Client: What surface does this minibinder cover on its target, 7,8-dihydroneopterin aldolase?

Target: MKGEVLLEALEVKCIIGILSHERATPQRLLLDVVMNTDFSKAATSDEVVDAVNYAEVADQLKTLAVEHQFWLVEKLVTEACRLILDQHPAVDQVTVTARKPDIMAGSLVVGARLTMNRA

Starting binder: SELTEEEKLELKREFGDDWYSVYQIAKLEANGIDVEKVLEEIAKEEGLSPQKKAIVEKNKEFHERATKSPLYQRIVRRLQ

Predicted structure:
């Protein structure tokens, strides 16, 4: 039974980007995560151990973003996908979207999205 | 403490598409963050690729040009 576990609008304050002010101080980064997994066991057992630990995913992504001070959102989403697949064996496909909502005036939001499959 | 509409128009006239970056730098300096020092420290980091070094040098030149503007200096003083 295929399902999706979601994180939406996970907010992280981190150094990201190439611009002078981006290197000088943290900015808001918004992360969306879609984790594809089989729900069959969790749906039968109703046990936490049978589900993807999305709280742990959120903490791991916050730590990744803060510690690495990435220059490119493309690199950040790539490493995020790798981290999730490496640390969460029940996830067979992950999509990570990163957005910089404050980088431009007005309505423009820039970002990157990557989908990665377990090899 | 926020940018006025008149200041926004003035920044757009002087700096064009870079106006928002100039405002962001002004905000940091008004709050006591020494952007020039941060850029100098990054430039000294070992292991930067040639492309990242070039980006840091362009950022330093941009910052130097922006901070010499009388408009920029007026905005920083007002934001403080």

Consultant: It covers the target's stretch from Ile18 to Thr25, along with Trp71 and the loop residues Ile103 to Ala105, using its own helices 2, 3 and 4. All structures and binding outcomes here are computed estimates, not measurements.

Client: What does Y20W+L48F+N59V do to the binder?

Consultant: Predicted binding is far weaker, with no reliable placement on the target. In the parent sequence, Tyr20 on helix 2 lies against the target's Ile103 to Ala105, and loop residue Leu48 grazes its Trp71. Asn59 on helix 4 hydrogen-bonds to the target's Ile18 backbone, which a valine side chain cannot do.

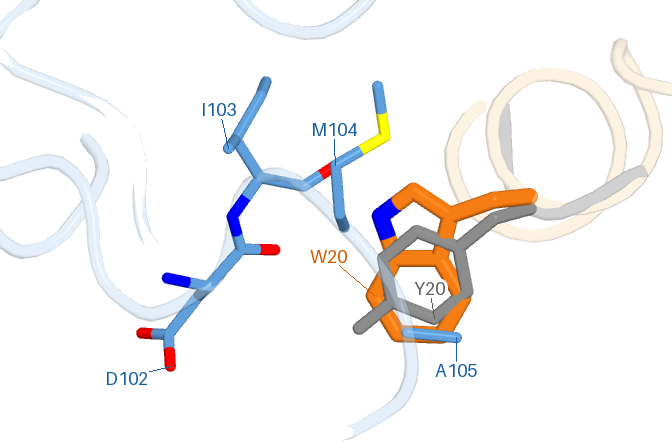
Y20W overlaid on the parent's pose near target Asp102 to Ala105, with the old side chain gray, the new orange and target residues blue. Only one of the repeated predictions is pictured each time, with dashes for its possible hydrogen bonds; some don't hold up in repeat predictions, and the text doesn't count them.

Client: And Q24S+L28H+L39Y?

Consultant: It underperforms badly in silico, and its position is uncertain. Gln24 and Leu28 on helix 2 normally meet the target's His21, while Leu39 on helix 3 covers its Ser20. A shorter side chain and two more polar rings may fit this patch poorly.

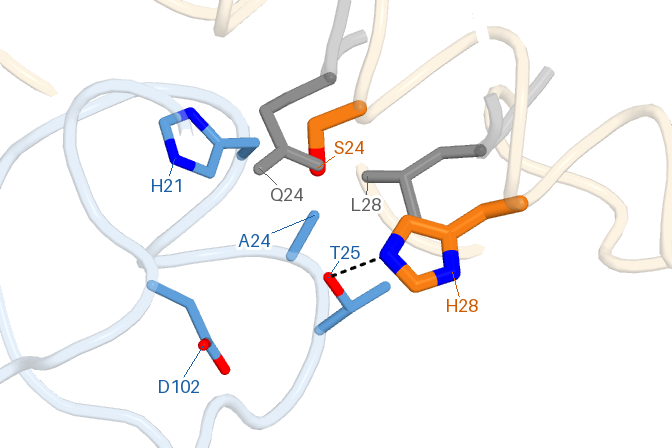
L28H and Q24S with target His21, Ala24 and Thr25.

Client: How about L9E+V38I+K52M?

Consultant: The modelled interaction gets much weaker, leaving no trustworthy pose. Leu9 on helix 1 makes no lasting target contact, but Val38 on helix 3 meets the target's Ala24, and Lys52 on helix 4 its Trp71. Added bulk or altered charges could be responsible.

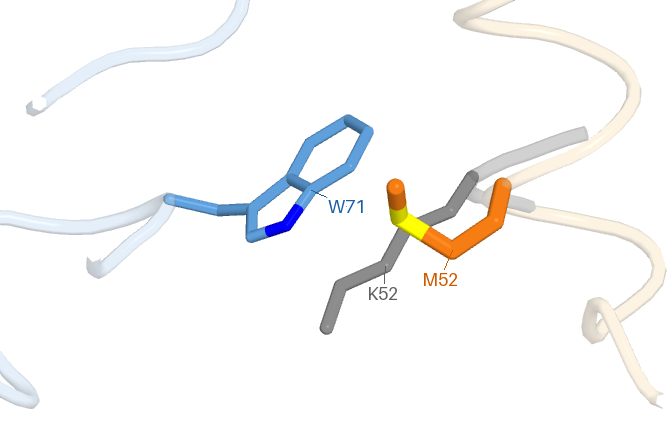
K52M overlaid on the parent's pose beside target Trp71.

Client: What happens with Y20W+Q24R+L39F?

Consultant: It scores far below the parent sequence and finds no convincing pose. All three side chains grow, possibly crowding the target's Ile103 loop, His21 and Ser20, respectively.

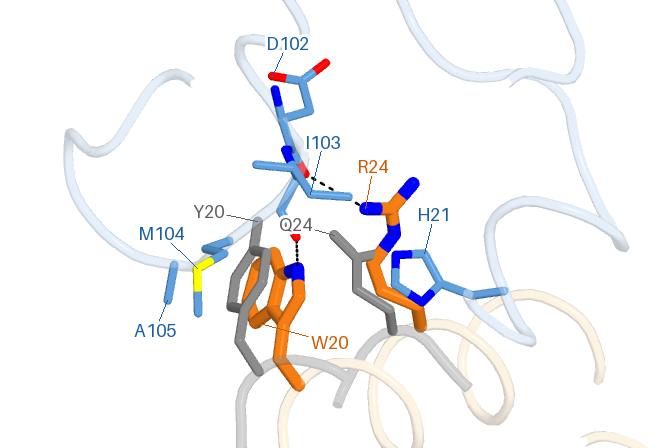
Y20W and Q24R with target His21 and Asp102 to Ala105.

Client: And S21D+Q24M+L71A?

Consultant: Predicted binding is stronger, so this becomes the parent sequence. Ser21 on helix 2 only brushes the target's Leu19 and His21, whereas Asp21 rests against that histidine and hydrogen-bonds to it, a natural pairing for a carboxylate. Met24 keeps its histidine contact, and the binder's Ile25 gains one. Position 71, on helix 5, stays off the interface. The new bond plausibly helps, though it is not tested alone.

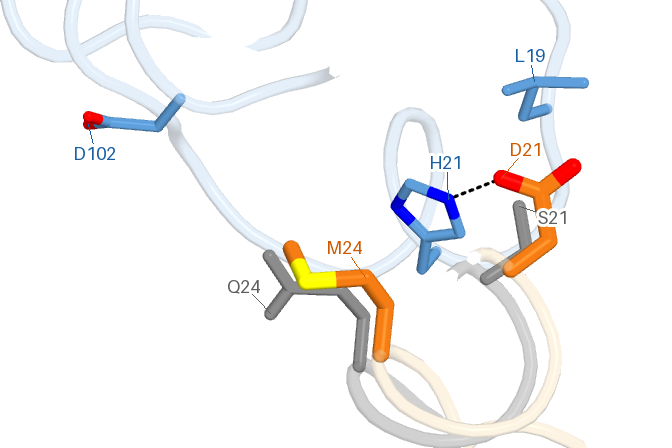
Q24M and S21D with target Leu19, His21 and Asp102.

Client: What about I25V+L28I+P50E?

Consultant: This mutant outperforms the parent sequence in silico and replaces it. On helix 2, Val25 and Ile28 preserve the nonpolar contacts with the target's His21, and Ile28 still reaches its Thr25. Position 50 on helix 4 stays clear of the target, but nearby Leu48 now settles against the target's Trp71, perhaps reflecting a better overall fit.

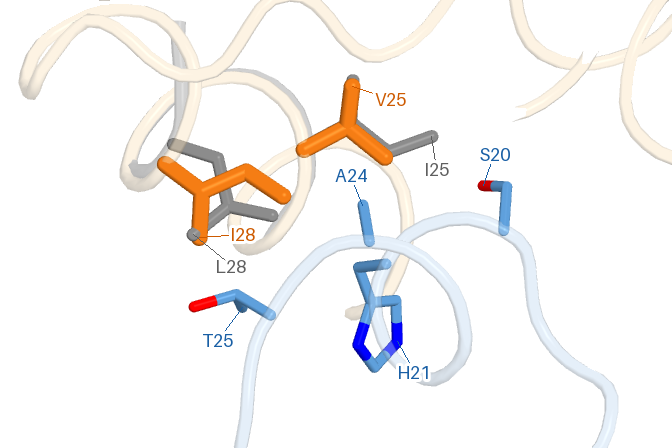
L28I and I25V with target Ser20, His21, Ala24 and Thr25.

Client: How does Y20A+L39F+V56I fare?

Consultant: It is expected to hurt considerably. Ala20 keeps the target's Met104 but loses the tyrosine's contact with Ile103. Phe39 still meets the target's Ser20, and Ile56 on helix 4 presses closer to its Trp71 than valine does. However, the binder's Val25 and Leu48 lose their partners, suggesting a wider shift.

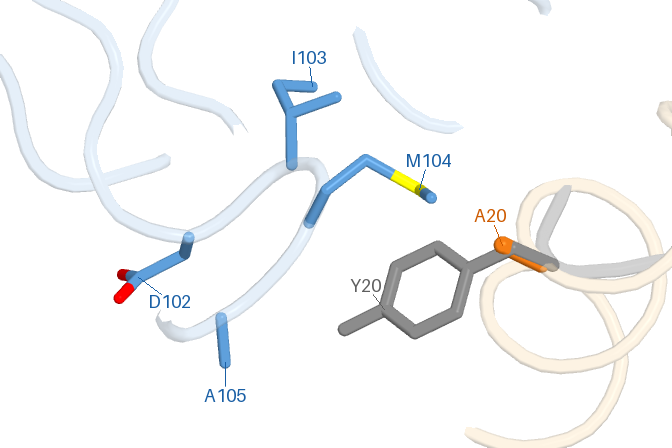
Y20A with target Asp102 to Ala105.

Client: And Y20K+L48V+F62Q?

Consultant: The modelled interaction weakens sharply, with no dependable pose. Lysine puts a charge where tyrosine meets nonpolar side chains, and valine has less reach toward the target's Trp71. Phe62 on helix 4 only skims the target's Ser20 beforehand.

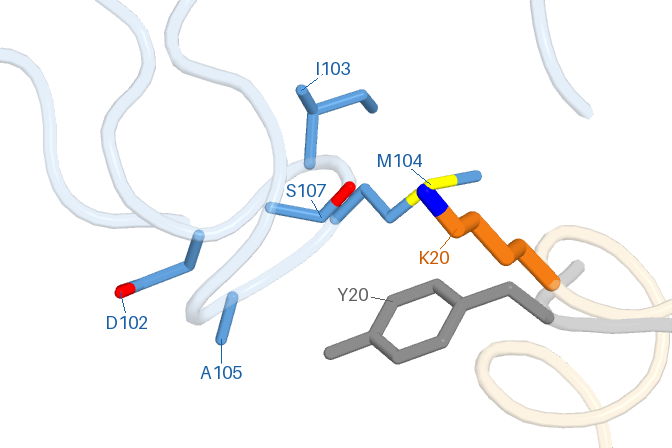
Y20K overlaid on the parent's pose near target Asp102 to Ala105.

Client: What does Y20E+L39I+N59M give?

Consultant: Much weaker predicted binding. Glu20 holds the target's Met104 but not Ile103, and Ile39 stays at its Ser20. Met59 touches the target's Ser20 and Trp71 but gives up the backbone hydrogen bond. The binder's Asp21, Leu48 and Ile55 also lose packing contacts.

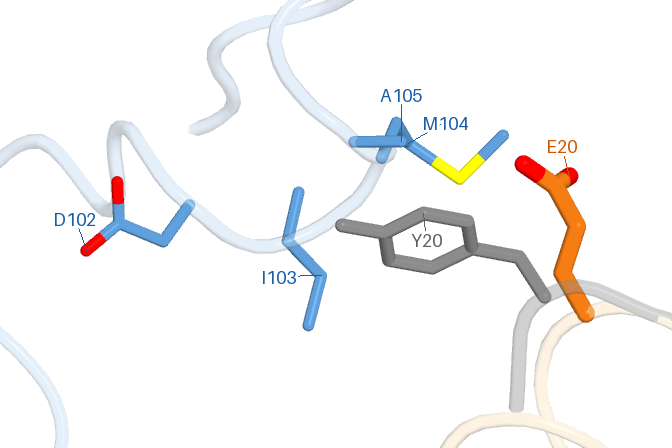
Y20E with target Asp102 to Ala105.

Client: And V38H+N59T+F62V?

Consultant: This one scores well below the parent sequence and cannot be placed reliably. Histidine may be too bulky against the target's Ala24, and threonine too short to reach its Ile18 backbone. Valine also removes the ring near the target's Ser20.

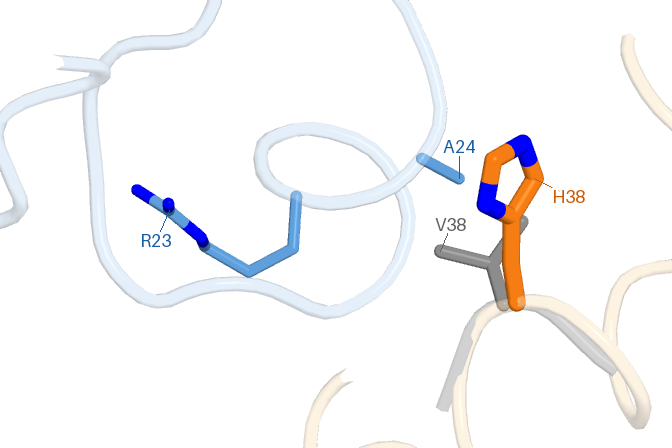
V38H overlaid on the parent's pose beside target Arg23 and Ala24.

Client: How about D21Q+I33A+N59L?

Consultant: It underperforms heavily in silico, without a credible pose. Both hydrogen-bonding residues change: glutamine is longer than Asp21 and uncharged, and leucine lacks the amide of Asn59. Alanine also trims Ile33, a loop residue lightly touching the target's Ala24.

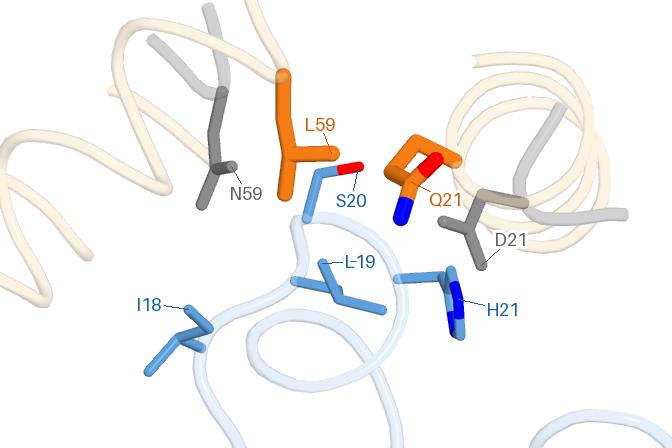
N59L and D21Q overlaid on the parent's pose near target Ile18 to His21.

Client: What about Y20L+V25T+L39N?

Consultant: Predicted binding is far weaker, even though Asn39 gains a hydrogen bond to the target's Ser20. Leu20 retains the target's Met104 but misses Ile103, and the more polar Thr25 only grazes its His21. The binder's Asp21 and Leu48 lose packing too, so the new bond apparently cannot compensate.

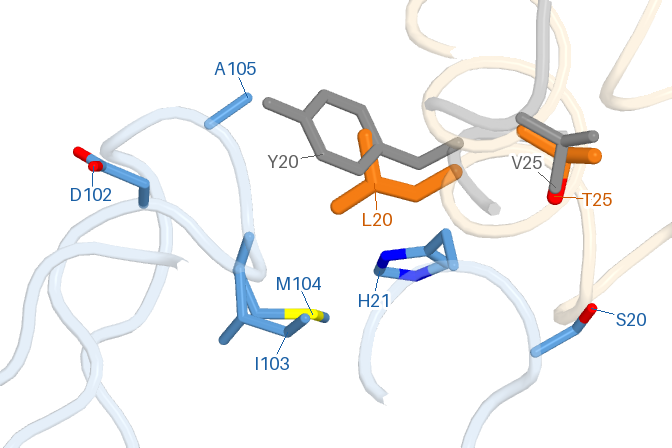
Y20L and V25T with target Ser20, His21, Ile103 and Met104.

Client: And R13A+W19Y+I33V?

Consultant: The modelled interaction gets stronger, making this the parent sequence. Position 13 on helix 1 stays away from the target. Tyr19 on helix 2 brushes the target's Met104, where Trp19 has by now no stable contact, and Val33 skims its Ala24 as isoleucine does. These small differences do not explain the gain.

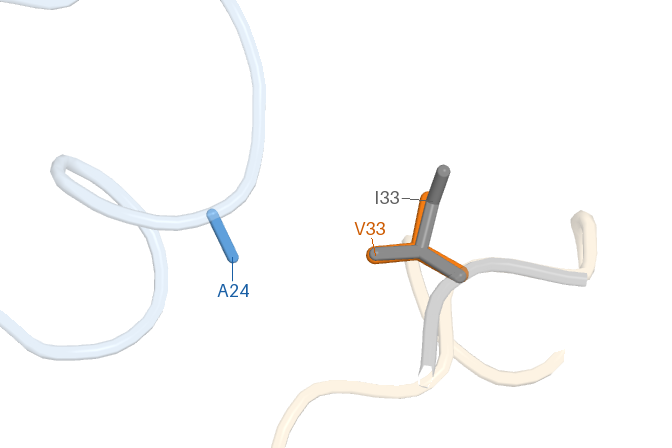
I33V beside target Ala24.

Client: What does E5P+E45D+F62T do?

Consultant: Predicted binding is essentially unchanged, and the parent sequence stays. Positions 5 on helix 1 and 45 in a loop remain off the interface, while Thr62 gives up a faint contact with the target's Ser20. The binder's Asp21 gains hydrogen bonds to that serine and contact with the target's Leu19, but Tyr20, Ile55 and Asn59 each lose some packing. These changes may cancel out.

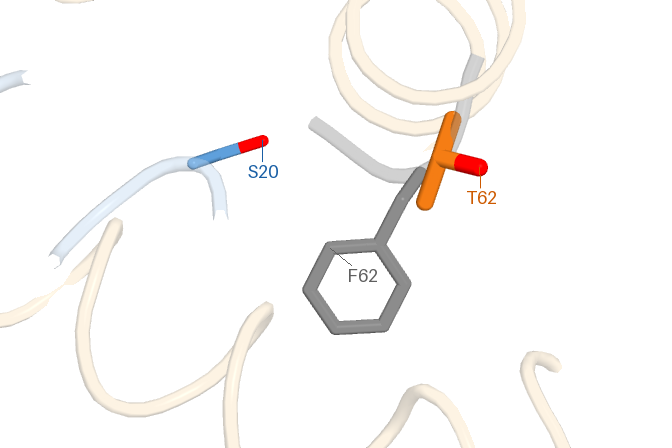
F62T beside target Ser20.

Client: And D21T+I28L+L48F?

Consultant: It is expected to hurt greatly, and no clear pose emerges. Threonine removes the carboxylate facing the target's His21, and phenylalanine adds bulk at its Trp71. Leu28 is present in earlier well-placed designs, so it seems a less likely cause.

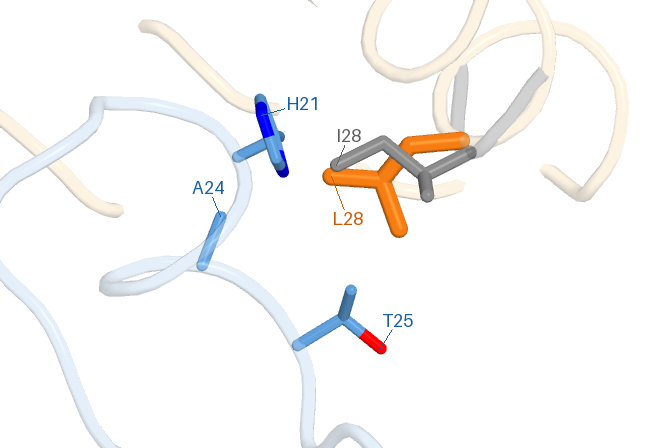
I28L overlaid on the parent's pose near target His21, Ala24 and Thr25.

Client: How does M24N+I42M+K52D fare?

Consultant: It scores far below the parent sequence, with its placement unresolved. Asparagine shortens the side chain at the target's His21, and methionine reshapes the contact of Ile42, on helix 3, with the target's Arg23 and Trp71. Aspartate reverses the charge of Lys52 and removes the long chain lying against that tryptophan.

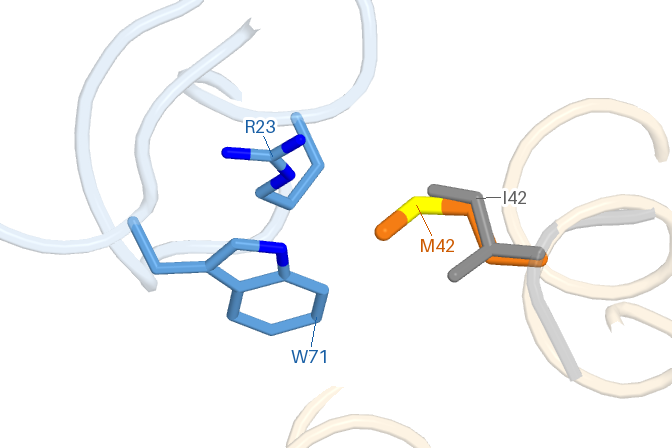
I42M overlaid on the parent's pose beside target Arg23 and Trp71.

Client: Which design comes out best?

Consultant: The one combining S21D+Q24M+L71A, I25V+L28I+P50E and R13A+W19Y+I33V. Its predicted binding is far stronger than the starting binder's, and its interface is modelled with confidence.

Final binder: SELTEEEKLELKAEFGDDYYDVYMVAKIEANGVDVEKVLEEIAKEEGLSEQKKAIVEKNKEFHERATKSPAYQRIVRRLQ

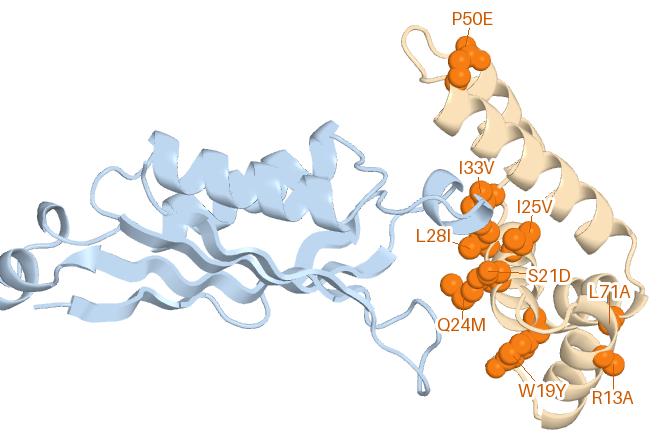
The final complex, with the target pale blue, the binder pale orange and side chains that differ from the start as orange spheres.

Client: So what does this target want from a binder?

Consultant: The predictions favor surrounding the target's His21 with a hydrogen-bonding Asp21 and nonpolar Met24, Val25 and Ile28. They keep Tyr20, which spans the target's Ile103 and Met104 and, in the final design, hydrogen-bonds to its Ala105 backbone. They also keep Asn59, whose amide bonds to the target's Ile18 backbone.

Aliphatic side chains fill out the modelled interface: Val38 at the target's Ala24, Leu39 at its Ser20, and Ile42, Leu48 and Ile55 around its Trp71, joined by the long chain of Lys52.

Avoid replacing Tyr20, Asp21 or Asn59, putting rings at binder positions 38, 39 or 48, or removing the lysine at 52. Every mutant that does so has much weaker predicted binding, although each carries several mutations, so the blame on any one position is an inference.